The target is a nucleotidyl transferase AbiEii/AbiGii toxin family protein from Bacillota.

Target sequence: MKVQSIERTLADKIFAICDYYLQDNITRHSRHLYDIYKLLPLVPLDDTFKNLILEVRNIRATSPICPSANPNISISKLLRQIVEKQSYKTDYDTLTIGLLDEKIPYNTAITALLEIIKSNIFE

Starting minibinder: QEERREKAEILKPVLKSMYNRYGGVRAKLSPEDEALYRRAVSDDGIDFDLQMRFYRAFVRKWEEEQQ

Predicted complex (target, then binder):
């Protein structure tokens, strides 16, 4: 019996935020950005996590609802676009912030994506 | 506008891969959906709205196959 690990949850949320971005389906999904921010400090961005990312990607690629898992897609490029375009900012400031016990502003939460990009873990 | 064009360039090869990978779903597409596919992946232009129309139609058919 498997319990979804924190590492698996982080990987799934990174793919999910990219999937919603590609699908232009932002509304009510910016909470994933907050979740990534909270999970990231708990997960070493090392070769073990990189191998888990490959496993997660292979699983997600069996489904057409997960377009970001397609091997033709660069996750790092999508994350850069999300940061540069601020695609989640309005949804985050309007809906997500009101749901948080700890009011983490968008500009703080988005730094998690920059850290992931810098790590090259999806390269 | 630019963001949608960028997404469309990324999605075009994804739609081709999806269409080719899921032969069972492809075989059950209507003639209208097949025409939509050809337009969505056409070199004639980048059209995110057409791509999403095809994507949603394909996914709906795929979900029906899972149920």
């Amino acid at each position: 019996m498997k319990v979804q690990s924190i590492e698996r949850t982080l990987a799934d949320k990174i793919f999910a935020i990219c999937d919603y971005y590609l699908q232009d389906n932002i509304t009510r999904h910016s909470r994933h950005l907050y979740d990534i921010y909270k999970l990231l400090p708990l997960v070493p961005l090392d070769d073990t996590f990189k191998n888990l990312i490959l496993e997660v990607r292979n699983i997600r690629a069996t489904s057409p609802i997960c377009p970001s898992a397609n091997p033709n897609i660069s996750i790092s490029k999508l994350l850069r676009q999300i940061v540069e375009k601020q695609s989640y900012k309005t949804d985050y400031d309007t809906l997500t912030i009101g749901l948080l016990d700890e009011k983490i502003p968008y500009n703080t939460a988005i730094t998690a994506l920059l850290e992931i990009i810098k790590s090259n873990i999806f390269e | 506008q630019e963001e949608r064009r960028e997404k469309a360039e990324i999605l075009k090869p994804v739609l081709k891969s999806m269409y080719n990978r899921y032969g069972g779903v492809r075989a059950k597409l209507s003639p209208e959906d097949e025409a939509l596919y050809r337009r969505a992946v056409s070199d004639d232009g980048i059209d995110f709205d057409l791509q999403m129309r095809f994507y949603r139609a394909f996914v709906r058919k795929w979900e029906e196959e899972q149920q």

All structures and binding effects described here are computed, not measured.

## Variant 1: positions 22, 52 and 62

Y22→T, M52→N and W62→V are together predicted to be deleterious. The binder's loop residue Y22 hydrogen-bonds to the backbone of target T62 and S63. In helix 4, M52 meets target Q23 and W62 covers target S63, P64 and I65. Smaller side chains may leave these surfaces bare, though the variant cannot be placed reliably. Mutations carry forward only from variants that improve on the best so far, the working design.

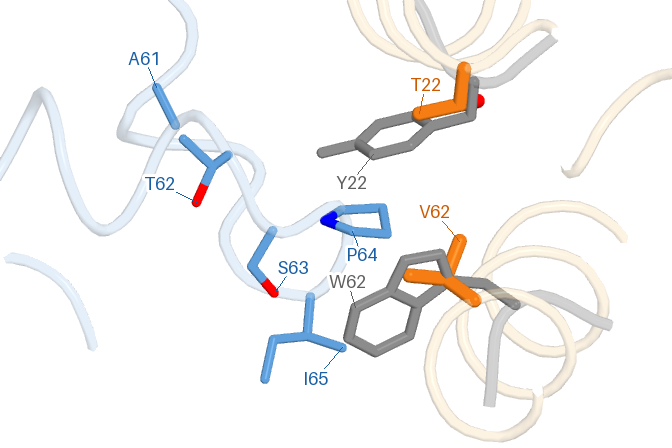
Y22→T and W62→V beside target T62 to I65, with old side chains gray, new ones orange and target residues blue. The close-ups each come from a single predicted structure, whose polar contacts are dashed; the description keeps to bonds found in a majority of the models.

## Variant 2: positions 4, 6 and 7

The helix 1 mutations R4→H, E6→Y and K7→V are predicted to be deleterious. Binder R4 and K7 form salt bridges with target D24, as E6 does with target K85. No dependable binding mode emerges, plausibly because these complementary charges are gone.

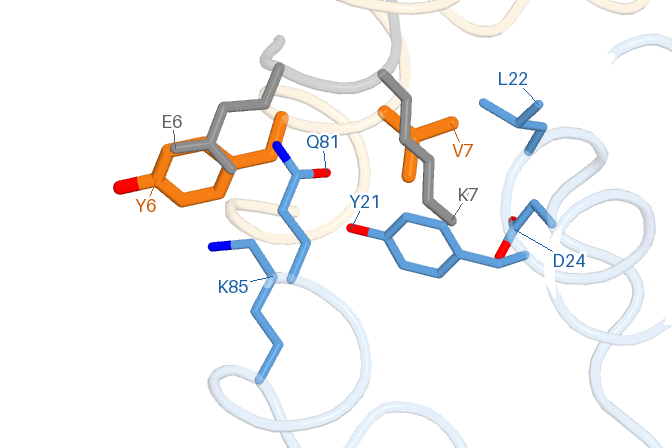
K7→V and E6→Y near target Y21, D24 and K85.

## Variant 3: positions 4, 56 and 63

Combining R4→T, R56→A and E63→D is predicted to be deleterious. In helix 4, R56 only grazes target Q23 and E63 has no lasting partner. Losing R4's salt bridge to target D24 is thus the likeliest cause, although the variant's placement is uncertain.

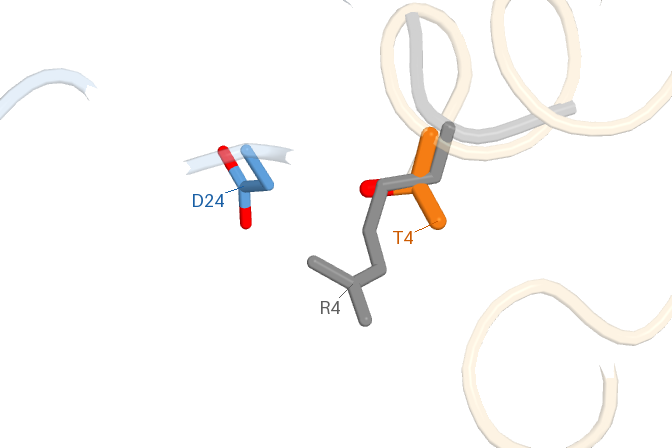
R4→T beside target D24.

## Variant 4: positions 7, 48 and 62

A deleterious effect is predicted for K7→W, F48→W and W62→M. Tryptophan cannot reproduce K7's charge pairing with target D24, and it adds bulk where F48, in helix 4, meets that aspartate. Methionine offers target P64 a narrower surface. With no trustworthy pose, each remains a possible cause.

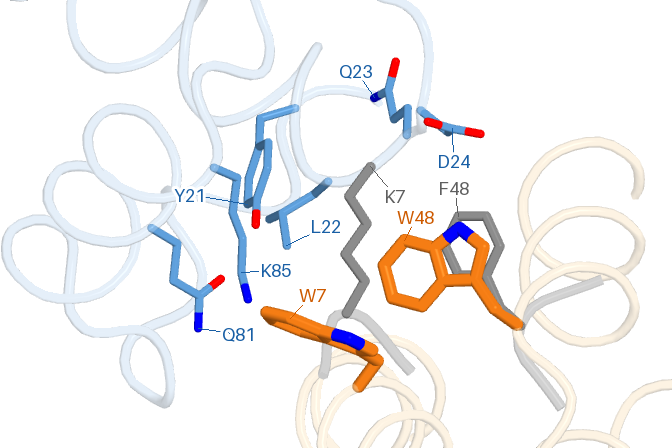
K7→W and F48→W overlaid on the working design's pose, near target Y21 to D24.

## Variant 5: positions 21, 22 and 48

R21→E, Y22→F and F48→L are predicted to be deleterious as a set. They reverse a helix 1 charge near target A61 and T62, remove a hydroxyl beside the target backbone, and take a ring away from target D24. The modelled complex is too uncertain to say which matters.

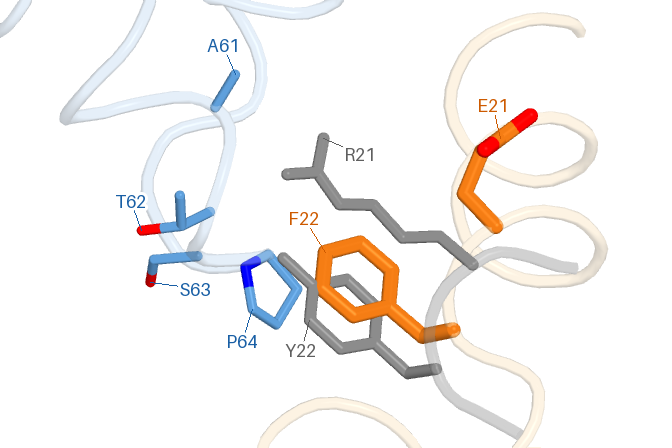
Y22→F and R21→E alongside target A61 to P64.

## Variant 6: positions 10, 48 and 63

The variant carrying I10→P, F48→Q and E63→F is predicted to be deleterious. Binder I10 nestles against the hydrophobic target residues L22 and I73. Proline probably distorts helix 1 there, while glutamine replaces the ring against target D24. No convincing complex is found.

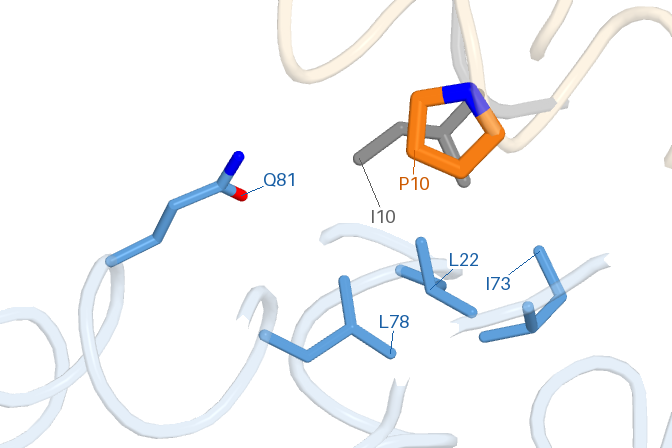
I10→P facing target L22, I73 and L78.

## Variant 7: positions 10 and 14

Pairing I10→R with V14→A is predicted to be deleterious. V14 sits a helical turn beyond I10, against target P67, N70 and I73. A charged group and a shortened side chain seem poorly suited to this largely nonpolar patch, though their contacts cannot be established.

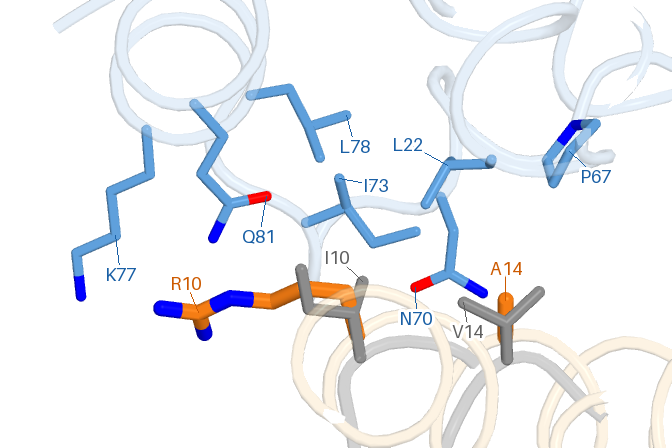
I10→R and V14→A near target L22, P67, N70 and I73.

## Variant 8: positions 18, 22 and 46

M18→L, Y22→F and I46→K are together predicted to be beneficial and enter the working design. L18, in helix 1, keeps methionine's contact with target P64. F22 gives up tyrosine's hydrogen bonds but lies against target T62, S63 and P64, while loop position 46 stays off the interface.

Elsewhere, K7 and L11 lose their packing against target L22, and Y55 its hydrogen bond to target Q23. A better nonpolar fit around the proline may outweigh these losses, but no mutation can be credited alone. The hydroxyl at position 22, also removed in variant 5, appears dispensable here.

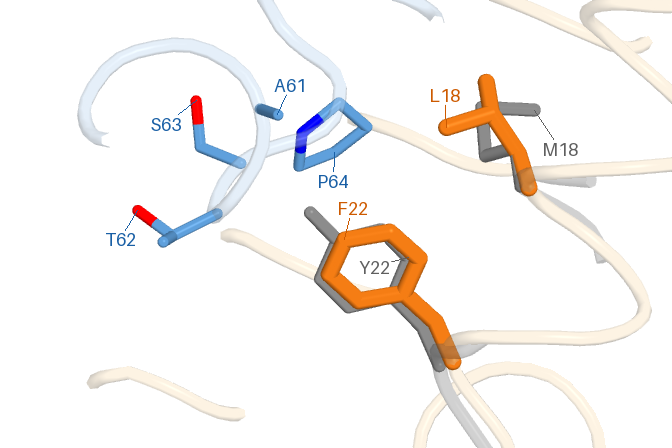
Y22→F and M18→L around target T62, S63 and P64.

## Variant 9: positions 2, 3 and 10

In helix 1, E2→W, E3→F and I10→M are predicted to be deleterious. W2 loses glutamate's salt bridge to target K85, and E6's bridge disappears too. F3 still touches that lysine but cannot hydrogen-bond to target S87. Position 10 trades target L22 and I73 for K77 and L78. The new packing apparently fails to repay the lost polar interactions.

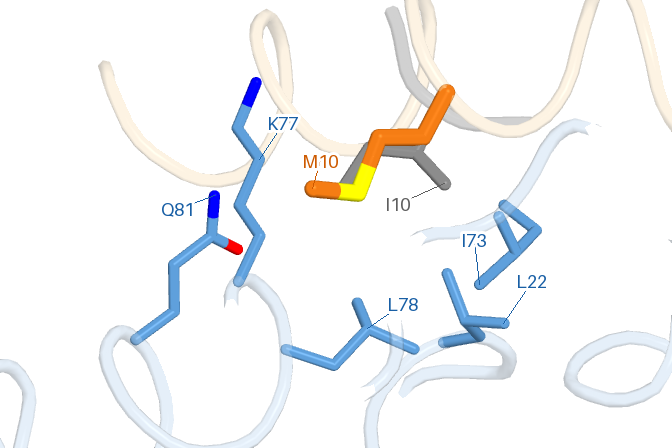
I10→M among target L22, I73, K77 and L78.

## Variant 10: positions 11, 21 and 55

L11→D, R21→Q and Y55→F are predicted to be strongly deleterious. In the working design, R21 hydrogen-bonds to the target backbone at A61, and Y55, in helix 4, does so at P64. Disturbing these bonds while placing a charge near target L22 may explain why the variant finds no clear binding position.

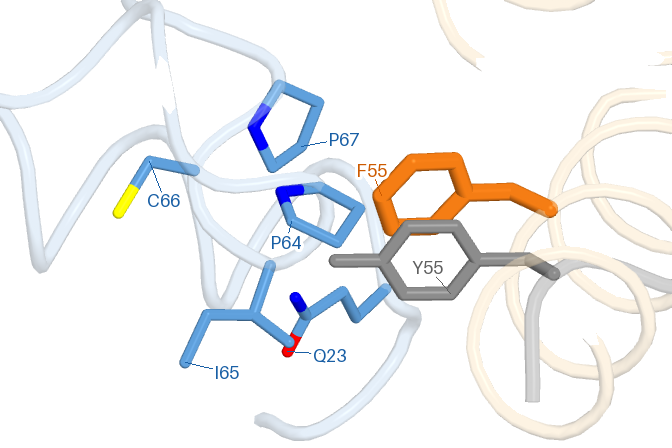
Y55→F near target Q23, P64 and P67.

## Variant 11: positions 1 and 52

Q1→S with M52→L is predicted to be beneficial, and both are kept. The terminal residue makes no persistent contact in either form. L52 retains methionine's contact with target Q23 and also reaches target D24. Binder Y55 regains its hydrogen bond to that glutamine, and R56 bonds to its backbone. Leucine plausibly settles this region, although it is not tested alone.

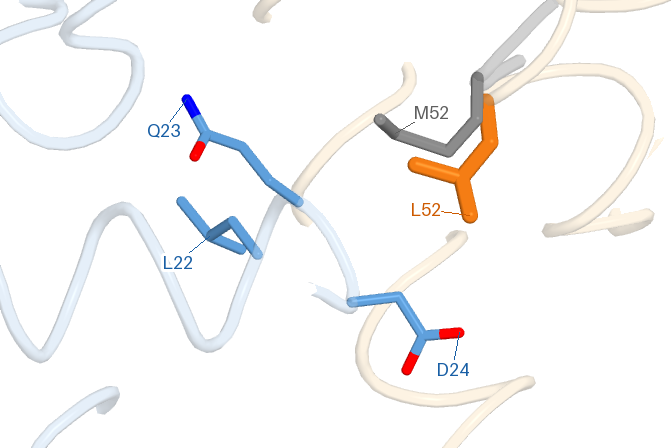
M52→L beside target L22, Q23 and D24.

## Variant 12: positions 14, 22 and 58

A strongly deleterious effect is predicted for V14→L, F22→V and F58→L. Leucine may crowd V14's site by target P67 and I73. The other mutations strip rings from around target P64, which F22 covers and F58 skims from helix 4. The resulting arrangement is unresolved.

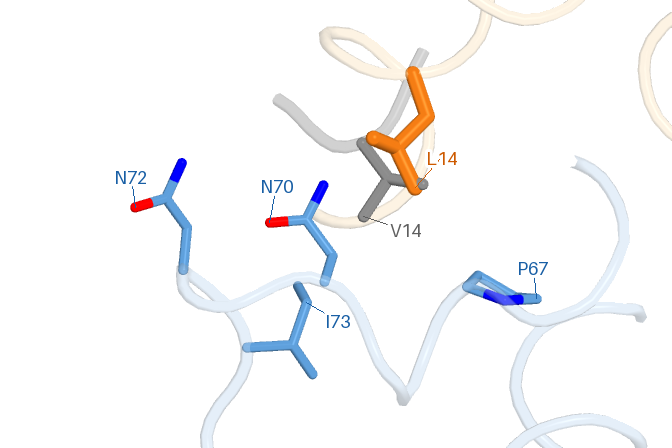
V14→L facing target P67, N70 and I73.

## Variant 13: positions 23, 45 and 65

G23→K, G45→N and E65→L are predicted to be beneficial and join the working design. They lie in helix 2, a loop and helix 4, respectively, and none engages the target consistently before or after. The contacts do not explain the gain.

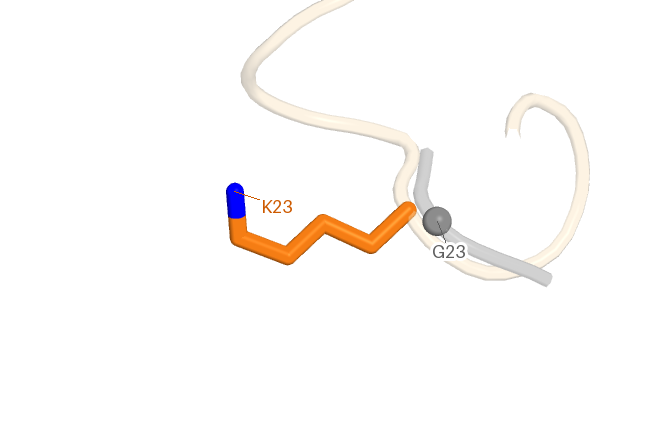
G23→K, with no target residue near enough to show.

## Variant 14: positions 21, 52 and 58

Together, R21→E, L52→Q and F58→Y are predicted to be strongly deleterious. Glutamate cannot donate R21's hydrogen bond to the backbone of target A61. The other mutations add polarity where L52 meets target Q23 and D24 and where F58 now meets target P64. Burying polar groups could be costly, but no reliable pose supports this.

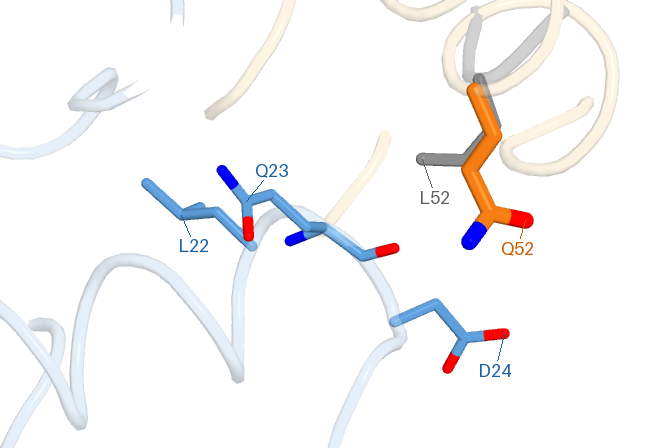
L52→Q overlaid on the working design's pose, beside target Q23 and D24.

## Variant 15: positions 6 and 48

E6→H with F48→W is predicted to be strongly deleterious. H6 merely brushes target Q81, whereas glutamate pairs with target K85. W48 still rests on target D24, but R4 and K7 lose their salt bridges to it, and E3 its hydrogen bond to target S87. Disruption of this polar network probably explains the decline.

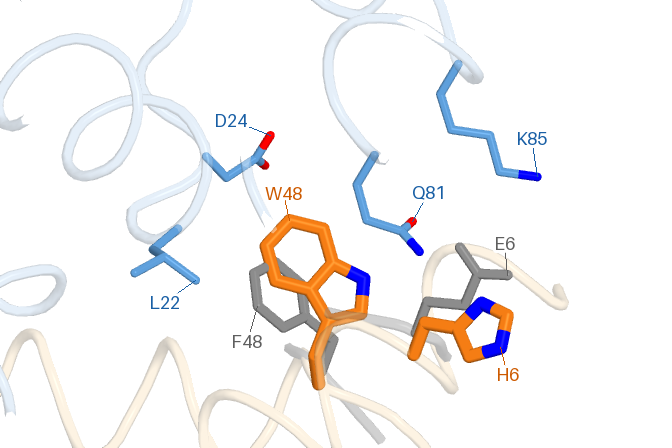
F48→W and E6→H near target D24, Q81 and K85.

## Variant 16: positions 7, 48 and 58

The combination of K7→S, F48→Q and F58→L is predicted to be strongly deleterious. S7 hydrogen-bonds to target K85 in place of lysine's contacts with target Y21 and D24. Q48 leaves the interface, while L58 still touches target P64. The salt bridges of R4 and E6 and E3's hydrogen bond also vanish, suggesting that these neighboring interactions depend on one another.

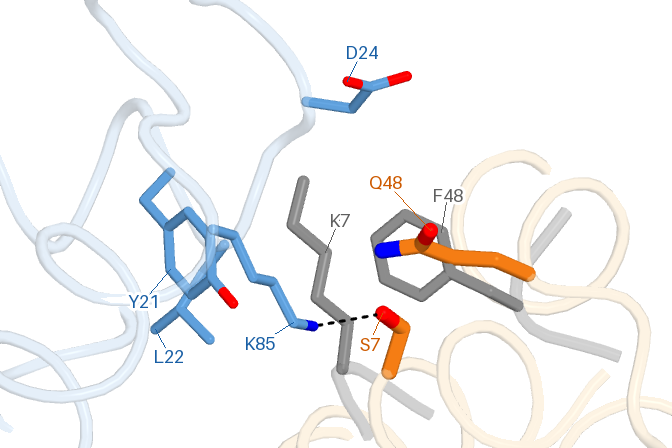
K7→S and F48→Q near target Y21, D24 and K85.

## Variant 17: positions 6, 14 and 22

E6→M, V14→W and F22→I are predicted to be deleterious. M6 exchanges a salt bridge for packing against target K77 and Q81. W14 reaches target P64 and C66 but leaves I73, and I22 retains only target P64. Binder S17 and R21 lose their hydrogen bonds to target N70 and A61. The added hydrophobic contact seems insufficient compensation.

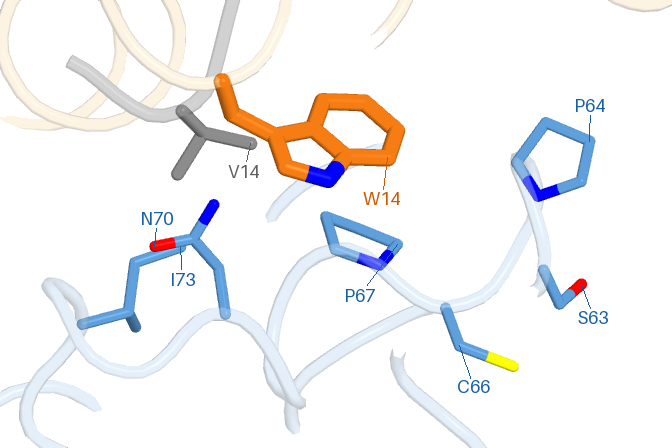
V14→W among target P64, C66, P67 and N70.

## Variant 18: positions 17 and 59

For S17→Q with V59→D, the predicted effect is strongly deleterious. Glutamine may be too long to preserve S17's hydrogen bond from helix 1 to target N70. Aspartate introduces a charge where V59, in helix 4, rests against target P64. The variant's orientation is uncertain, and either could be responsible.

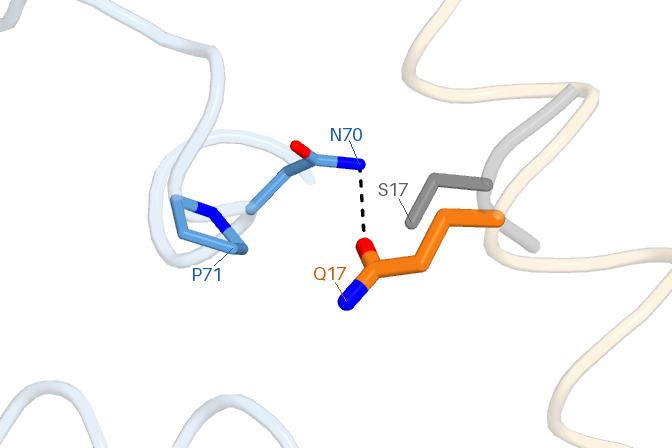
S17→Q beside target N70 and P71.

## Variant 19: positions 3 and 18

E3→Y and L18→A are jointly predicted to be strongly deleterious. Y3 touches target Q81 and K85 and hydrogen-bonds to target E84 instead of S87, while binder E6 loses its salt bridge. A18 no longer reaches target P64. Lost charge pairing and lost packing probably both contribute.

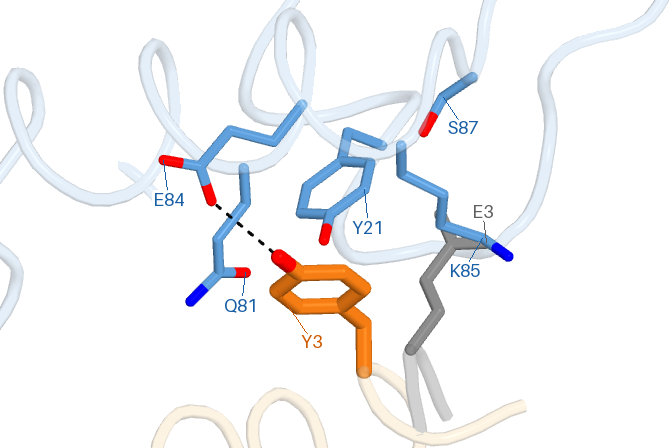
E3→Y near target Q81, E84, K85 and S87.

## The final design

Variant 13 is the best overall and is predicted to be far better than the start, with a confidently modelled interface. It carries Q1→S, M18→L, Y22→F, G23→K, G45→N, I46→K, M52→L and E65→L.

Final sequence: SEERREKAEILKPVLKSLYNRFKGVRAKLSPEDEALYRRAVSDDNKDFDLQLRFYRAFVRKWEELQQ

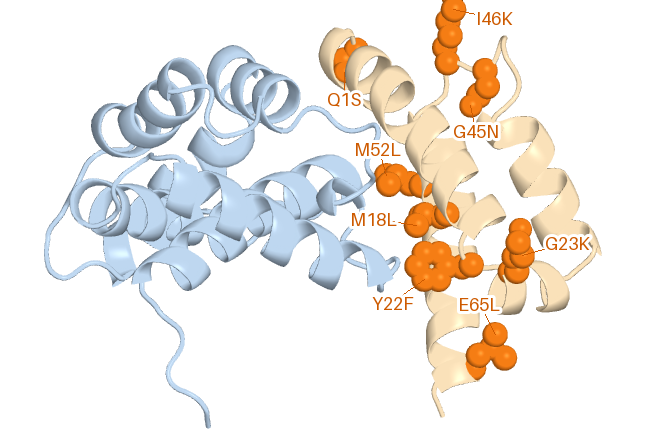
The final complex, with the target pale blue, the binder pale orange and side chains that differ from the start as orange spheres.

## What the target favors

The predictions favor complementary charges early in binder helix 1: R4 and K7 for target D24, E6 for target K85, and E3 hydrogen-bonding to target S87. Further along, they favor aliphatic side chains, with I10 against target L22 and L78 and the compact V14 against target P67 and I73.

Target P64 is best served by a nonpolar surround of binder L18, F22, F58, V59 and W62, while binder L52 and F48 cover target Q23 and D24. Hydrogen bonds border this packing: S17 to target N70, R21 to the backbone of target A61, Y55 to target Q23 and the P64 backbone, and R56 to the backbone of target Q23.

Because the mutations come in groups, individual preferences remain inferences. Overall, the predictions argue against removing the paired charges, putting charge or proline into the nonpolar contacts, markedly shrinking the side chains around target P64, or enlarging those at binder positions 14 and 48.